Scientist: The target is FAD assembly factor SdhE from Chromatiaceae, with this sequence: MEQSSQDAASELRRLRWQCRRGMLELDHLLDRFLDLGYADLDEGRRETFLRLLGEQDQRLSDWFMSRAPASDEALQDLVDHILDVVRAPAPGG

The starting minibinder is: MSKKEHKRQLRRLLKRYREMLRFFRRKLKSLKGAPGSERRKALERMETKVMIFLDVIEMAAKKAQ

Computed backbone of the complex, before any changes:
Amino acid sequence: MEQSSQDAASELRRLRWQCRRGMLELDHLLDRFLDLGYADLDEGRRETFLRLLGEQDQRLSDWFMSRAPASDEALQDLVDHILDVVRAPAPGG
Amino acid sequence: MSKKEHKRQLRRLLKRYREMLRFFRRKLKSLKGAPGSERRKALERMETKVMIFLDVIEMAAKKAQ
Repeated sequence: MEQSSQDAASELRRLRWQCRRGMLELDHLLDRFLDLGYADLDEGRRETFLRLLGEQDQRLSDWFMSRAPASDEALQDLVDHILDVVRAPAPGG
Repeated sequence: MSKKEHKRQLRRLLKRYREMLRFFRRKLKSLKGAPGSERRKALERMETKVMIFLDVIEMAAKKAQ
């Protein structure tokens, strides 16, 4: 139980490191998704998220900005989901 | 990256994304009621994404104050 909690925290720290890519607006977008929606992803979508993090920053920017479609439907669905999650900010907080 | 440089980069991003938002809004005004609603729909999708990124950047900039 305690070991499982520590492993999840370590995984999240590694993901935050992987989300620091050098394109500042992407860094903040992905960091916000890690705060708001990553924990709710099922295993398949978490695997898709790792594939997404493997893409070049310019391609991700093009996908998130709708300048180009994502490489496949699973990546596109996840891109859309990330945008929905970060778009729906905390109420009047 | 220093805190001053981070704030400066965020301000540059805010300016850039605000300019992009104004551009898409002007294009959408010029296409009001135009045939070929697919072009209008595409611009609306792009405008929505610019607004999402602008909100993300604005929040980051406020936290860096």

Colleague: Nothing here is measured; the structures and all effects on binding are computed predictions.

Scientist: For the first trial, would I regret ordering Phe53Trp, in the binder's second helix?

Colleague: Probably; predicted binding gets far worse. Phe53 nestles against the target's Glu25, Leu29, Phe64 and Met65, whereas the tryptophan variant cannot be placed reliably. The larger double ring may not fit this mostly hydrophobic patch. The starting design stays as the baseline.

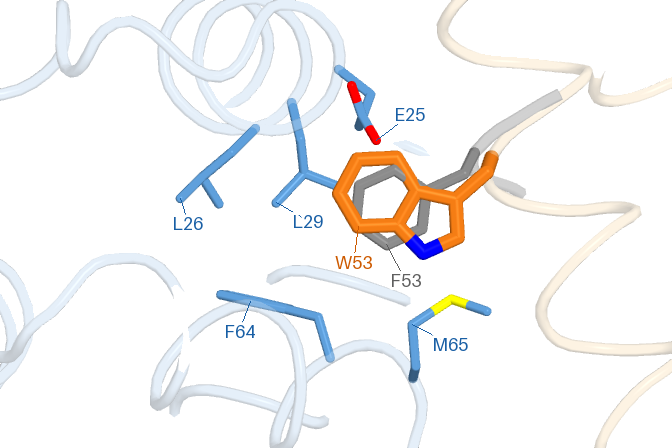
Phe53Trp is shown with the old side chain gray, the new one orange, and target Glu25, Leu26, Leu29, Phe64 and Met65 blue. In every panel, a dashed line is a polar contact in that particular model; a bond that most other predictions lack is treated as absent in the text.

Scientist: Does Gln9Val, in the first helix, improve the fit to the target?

Colleague: No, modelled binding worsens sharply. Gln9 only grazes the target's Leu24, and valine makes fuller contact, so the contacts don't explain the loss. One possible cost is that valine, which branches close to the backbone, suits a helix less well.

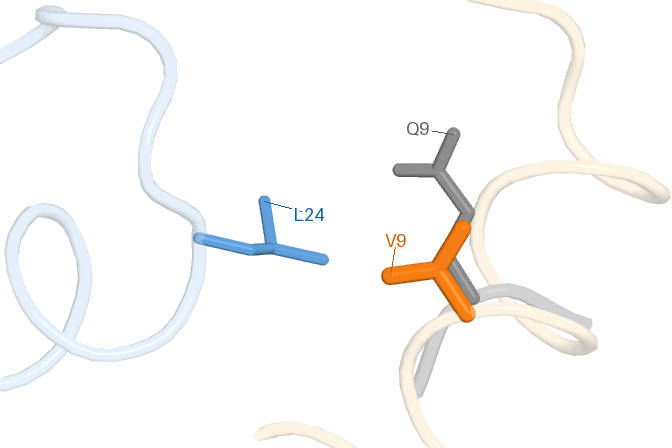
Gln9Val is shown beside target Leu24.

Scientist: Does Ala60His, late in the second helix, weaken or strengthen the association?

Colleague: It weakens it, by prediction. Ala60 rests against the target's His28, while histidine meets Leu24 in a shifted pose. The binder gains contacts with target Met65, Arg67 and Asp80, but its His6 and Leu10 leave Leu24, and its Tyr17 loses a hydrogen bond to target Glu25. The ring may need more room than the original arrangement offers.

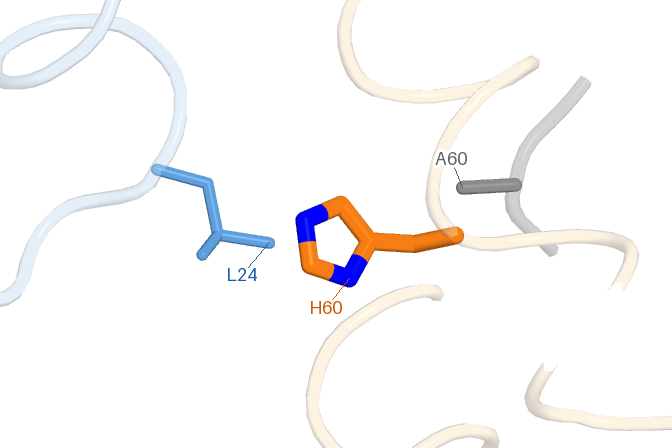
Ala60His is shown near target Leu24, with the old binder laid onto the new pose.

Scientist: With Val56Gln, a turn earlier, would the binder hold on more firmly?

Colleague: No, it is expected to hold far less firmly. Val56 lies against the target's His28 and Leu29, and with glutamine no dependable pose emerges. A longer, polar side chain probably sits poorly where a compact hydrocarbon covers a leucine.

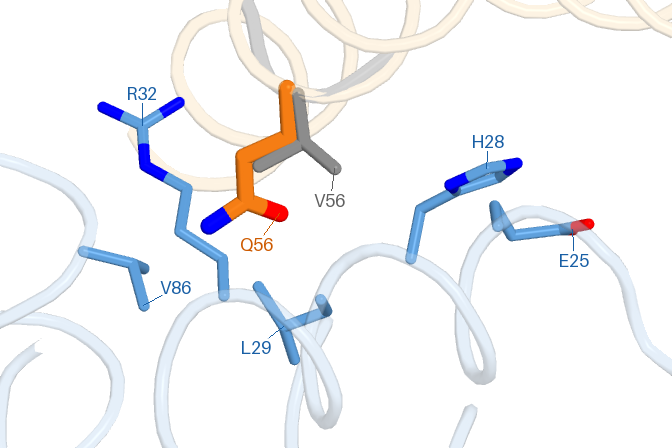
Val56Gln is overlaid on the earlier pose, near target Glu25, His28, Leu29, Arg32 and Val86.

Scientist: Does Phe53Leu favour binding or disfavour it?

Colleague: It strongly disfavours it in the prediction. The binder's placement becomes uncertain without the phenyl ring against target Glu25, Leu29, Phe64 and Met65. Leucine is also hydrophobic, which suggests that size and shape matter here too.

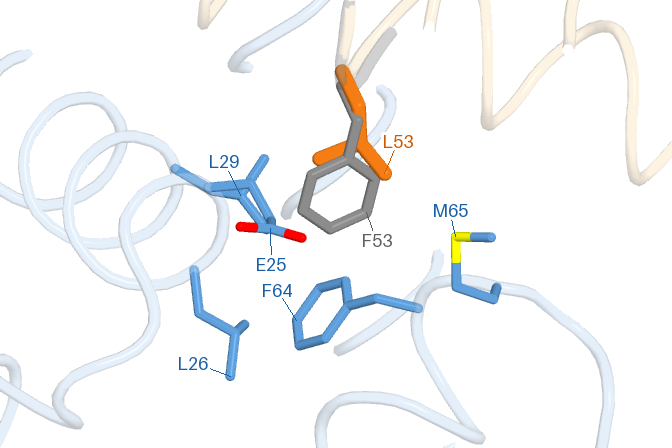
Phe53Leu is shown among target Glu25, Leu26, Leu29, Phe64 and Met65.

Scientist: Is the binder improved by Thr48Gln, in the second helix?

Colleague: It appears not; computed binding is about the same. Both side chains merely brush the target's Arg87, so this exchange of polar groups seems to give the interface little. The baseline keeps threonine.

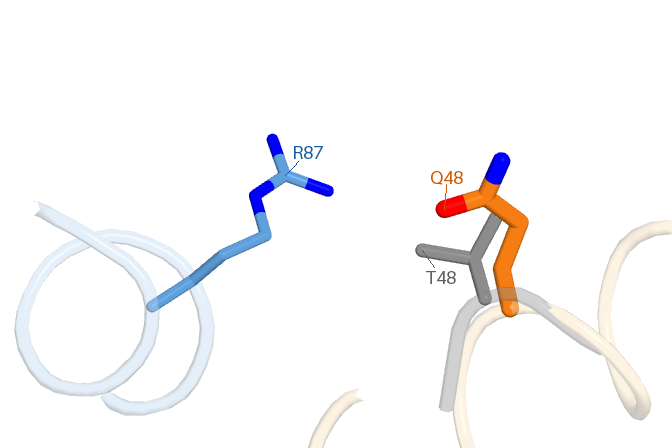
Thr48Gln is shown beside target Arg87.

Scientist: Is Leu13Phe, in the first helix, a mutation I'd regret ordering?

Colleague: Probably; predicted binding falls a long way. Leu13 sits against the target's Leu24 and Glu25, and the phenylalanine variant has no convincing bound arrangement. Its rigid ring may be too bulky for that space.

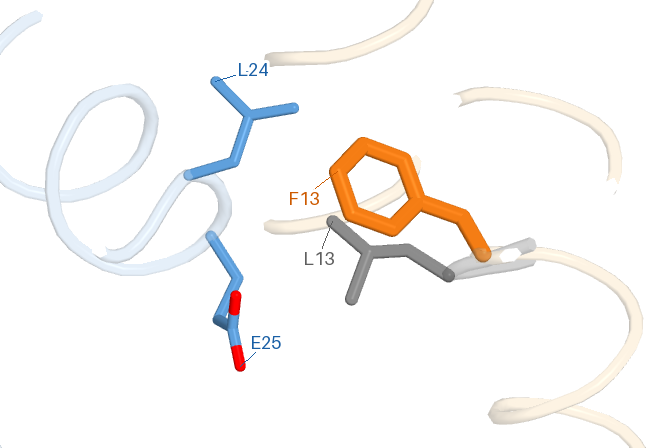
Leu13Phe is overlaid on the earlier pose, beside target Leu24 and Glu25.

Scientist: Does Phe53Ile improve complementarity at the interface?

Colleague: No, modelled binding is much worse. Isoleucine still reaches the target's Glu25, Leu29 and Met65, but misses Phe64. Elsewhere, binder Lys49 trades its hydrogen bond to target Ser66 for bonds to the backbone of Trp63 and Ser66, and binder Val56 picks up target Val86. Those gains apparently cannot replace the ring's reach and flat face.

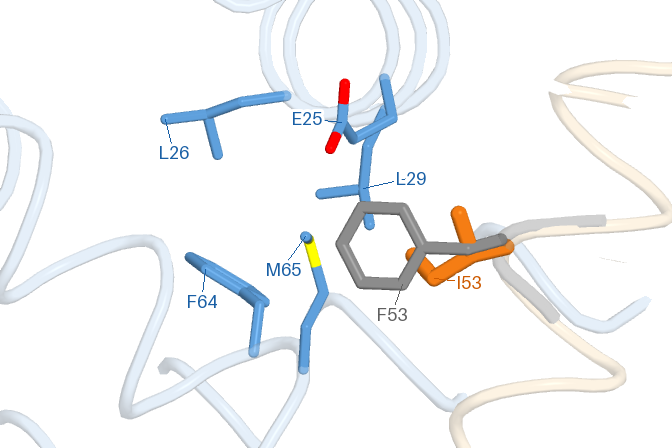
Phe53Ile is shown among target Glu25, Leu26, Leu29, Phe64 and Met65.

Scientist: Does Tyr17Phe, in the first helix, weaken or strengthen the association?

Colleague: It is predicted to strengthen it, and joins the baseline. Tyr17 touches and hydrogen-bonds to the target's Glu25, while phenylalanine, lacking the hydroxyl, has no consistent target partner. The pose shifts: binder Gln9, Met20 and Phe23 now meet target Leu24, Met65 and Arg67, respectively. Binder His6 and Leu10 leave Leu24, and binder Ile52 leaves target Leu83. The benefit may come from this resettling, so a hydrogen bond is not always worth preserving.

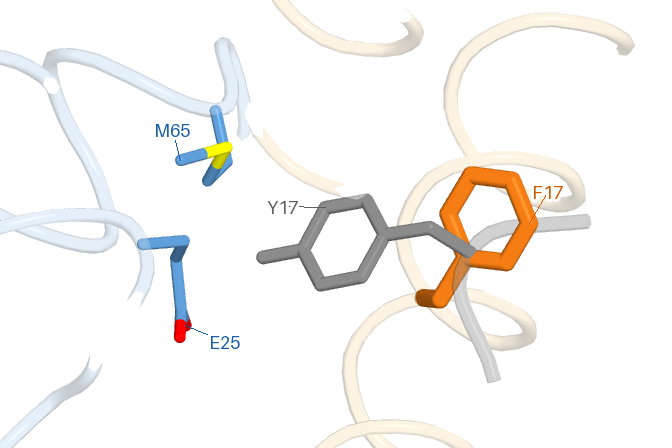
Tyr17Phe is shown with target Glu25 and Met65.

Scientist: Would adding Met59Arg, in the second helix, give a firmer hold?

Colleague: No, the expected hold is far weaker. Met59 only skims the target's His28 in the new baseline. With arginine, the binder adopts a different pose, where Arg59 forms salt bridges with target Glu43 and Glu47 and touches Leu50, but lies near the similarly charged Arg46. The added charge may draw the binder toward a poorer site.

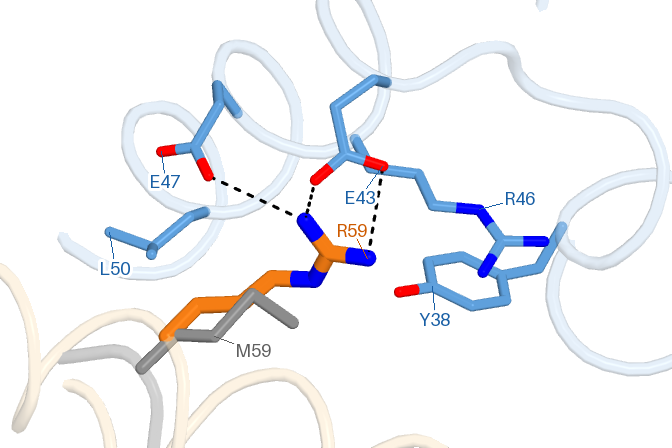
Met59Arg is shown near target Glu43, Arg46, Glu47 and Leu50, with the old binder laid onto the new pose.

Scientist: Does Met46Gln, in the same helix, favour binding or disfavour it?

Colleague: Neither, the prediction suggests, so methionine stays. Met46 has no lasting target contact in the baseline, while glutamine touches target Ser66 and hydrogen-bonds to its backbone. The pose shifts, bringing binder Leu10 onto target Leu24 and binder Phe17 onto Glu25 and Met65. However, binder Gln9, Phe23 and Glu44 lose their respective contacts with Leu24, Arg67 and Arg87. The gains and losses may cancel.

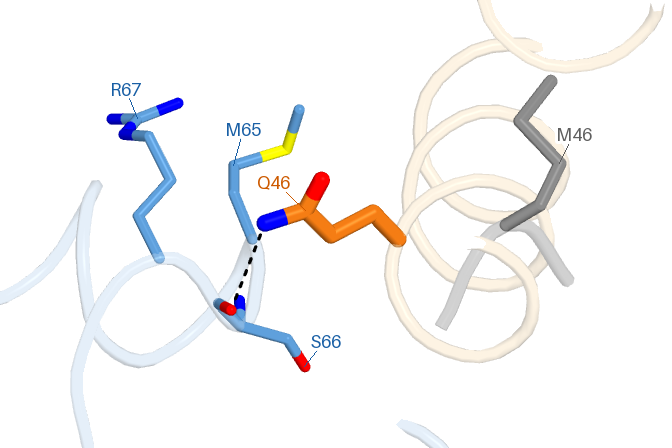
Met46Gln is shown near target Met65, Ser66 and Arg67, with the old binder laid onto the new pose.

Scientist: Is the binder improved by Glu44Gln, also in the second helix?

Colleague: It appears not; computed binding worsens. Glu44 leans on the target's Arg87, which glutamine hardly reaches, and binder Arg45 loses contact with target Leu83. Since the two side chains are similar in size, the negative charge may be what helps hold this stretch near the positive Arg87.

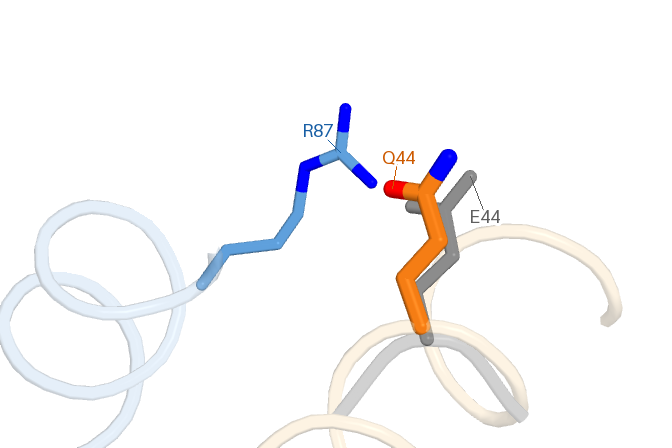
Glu44Gln is shown beside target Arg87.

Scientist: Would I regret ordering Phe53Asn on this baseline?

Colleague: Probably; predicted binding drops steeply. Phe53 now rests on the target's Glu25 and Met65, and with asparagine the binder has no trustworthy placement. A small polar amide presumably cannot supply that packing. With tryptophan, leucine and isoleucine also faring badly, the position seems to need phenylalanine's particular shape.

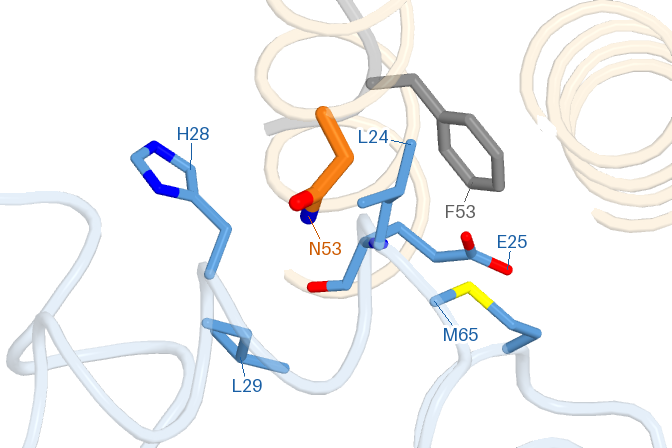
Phe53Asn is overlaid on the earlier pose, near target Leu24, Glu25, His28, Leu29 and Met65.

Scientist: Does Arg45Lys, in the second helix, make the surfaces more complementary?

Colleague: No, modelled binding is far worse. Arg45 lies against the target's Asp80 and Leu83 and forms salt bridges with Asp80 and Asp84. Lysine retains only the Asp80 bridge, and binder Glu47 also loses its bridge to target Arg87. Positive charge alone seems insufficient: arginine's broad guanidinium group can span neighbouring carboxylates more readily than lysine's amine.

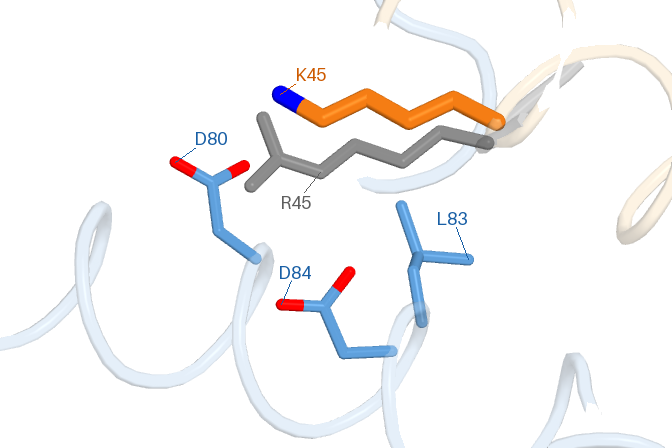
Arg45Lys is shown with target Asp80, Leu83 and Asp84.

Scientist: Does Lys49Arg, a turn further along, weaken or strengthen the association?

Colleague: It strengthens it in the prediction, and joins Tyr17Phe in the baseline. Both side chains hydrogen-bond to the backbone of the target's Phe64 and press against Phe64, Met65 and Leu83. Arginine replaces lysine's hydrogen bond to target Ser66 with packing against that residue. Its wider, flat tip may cover this junction of helix and loop better.

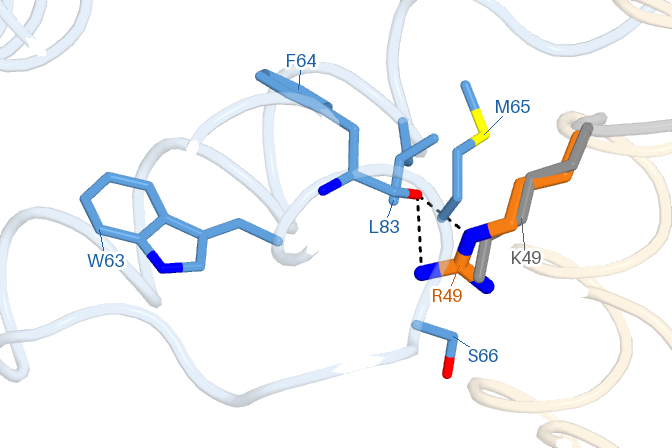
Lys49Arg is shown among target Trp63, Phe64, Met65, Ser66 and Leu83.

Scientist: With Ile52Phe, in that same helix, would the binder grip more firmly?

Colleague: No, the computed grip is much weaker. Ile52 fits against the target's Glu25, His28 and Leu29, whereas phenylalanine meets His28 and Arg32. Binder Arg45 also loses its packing and salt bridge with target Asp80, and binder Thr48 comes off target Val86. The ring seems unable to occupy isoleucine's niche, disturbing contacts further along the helix.

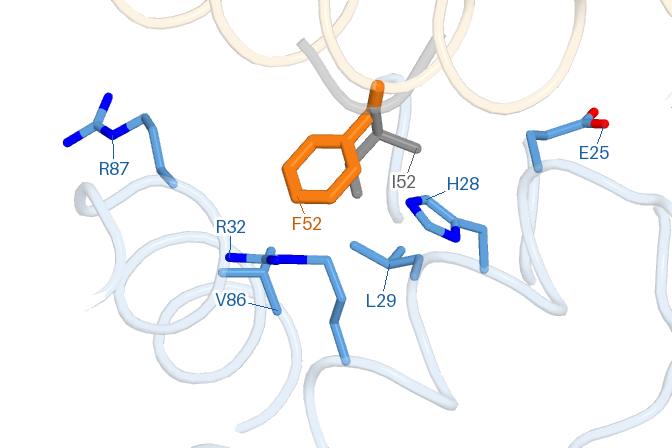
Ile52Phe is shown among target Glu25, His28, Leu29, Arg32, Val86 and Arg87.

Scientist: Which design comes out best overall?

Colleague: Tyr17Phe+Lys49Arg, which is predicted to bind far better than the start and has a confidently modelled interface. Its sequence is: MSKKEHKRQLRRLLKRFREMLRFFRRKLKSLKGAPGSERRKALERMETRVMIFLDVIEMAAKKAQ

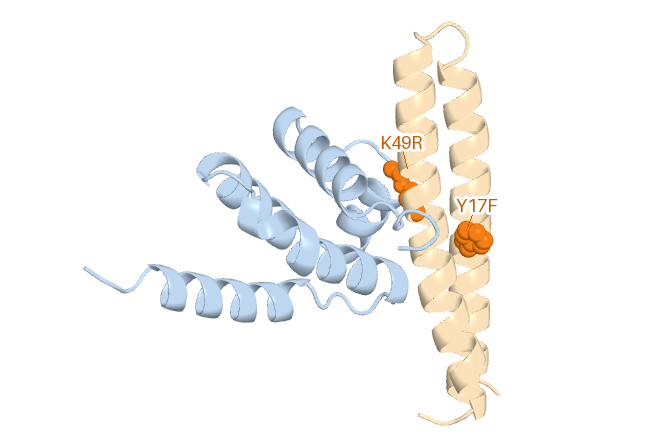
The final complex is shown with the target pale blue, the binder pale orange, and the Tyr17Phe+Lys49Arg side chains as orange spheres.

Scientist: So what does this target want from a binder?

Colleague: The predictions favour closely fitted hydrophobic side chains on the binder's second helix: phenylalanine at 53 against target Glu25 and Met65, and compact Ile52 and Val56 against the target helix bearing Leu24, Glu25, His28 and Leu29. They also favour arginine at 45, bridging target Asp80 and Asp84, arginine at 49, reaching the backbone of target Phe64, and glutamate over glutamine at 44.

On the first helix, they prefer phenylalanine to tyrosine at 17, with binder Gln9, Met20 and Phe23 meeting target Leu24, Met65 and Arg67. The final model also has binder Arg16 forming a salt bridge with target Glu25, and binder Asp55 hydrogen-bonding to target His28, though no trial tests either.

The predictions argue against larger rings at binder positions 13, 52 and 60, valine at 9, glutamine at 56, arginine at 59, and every replacement tried for Phe53. A new contact alone is a poor guide, because the modelled gain depends on how the rest of the interface settles around it.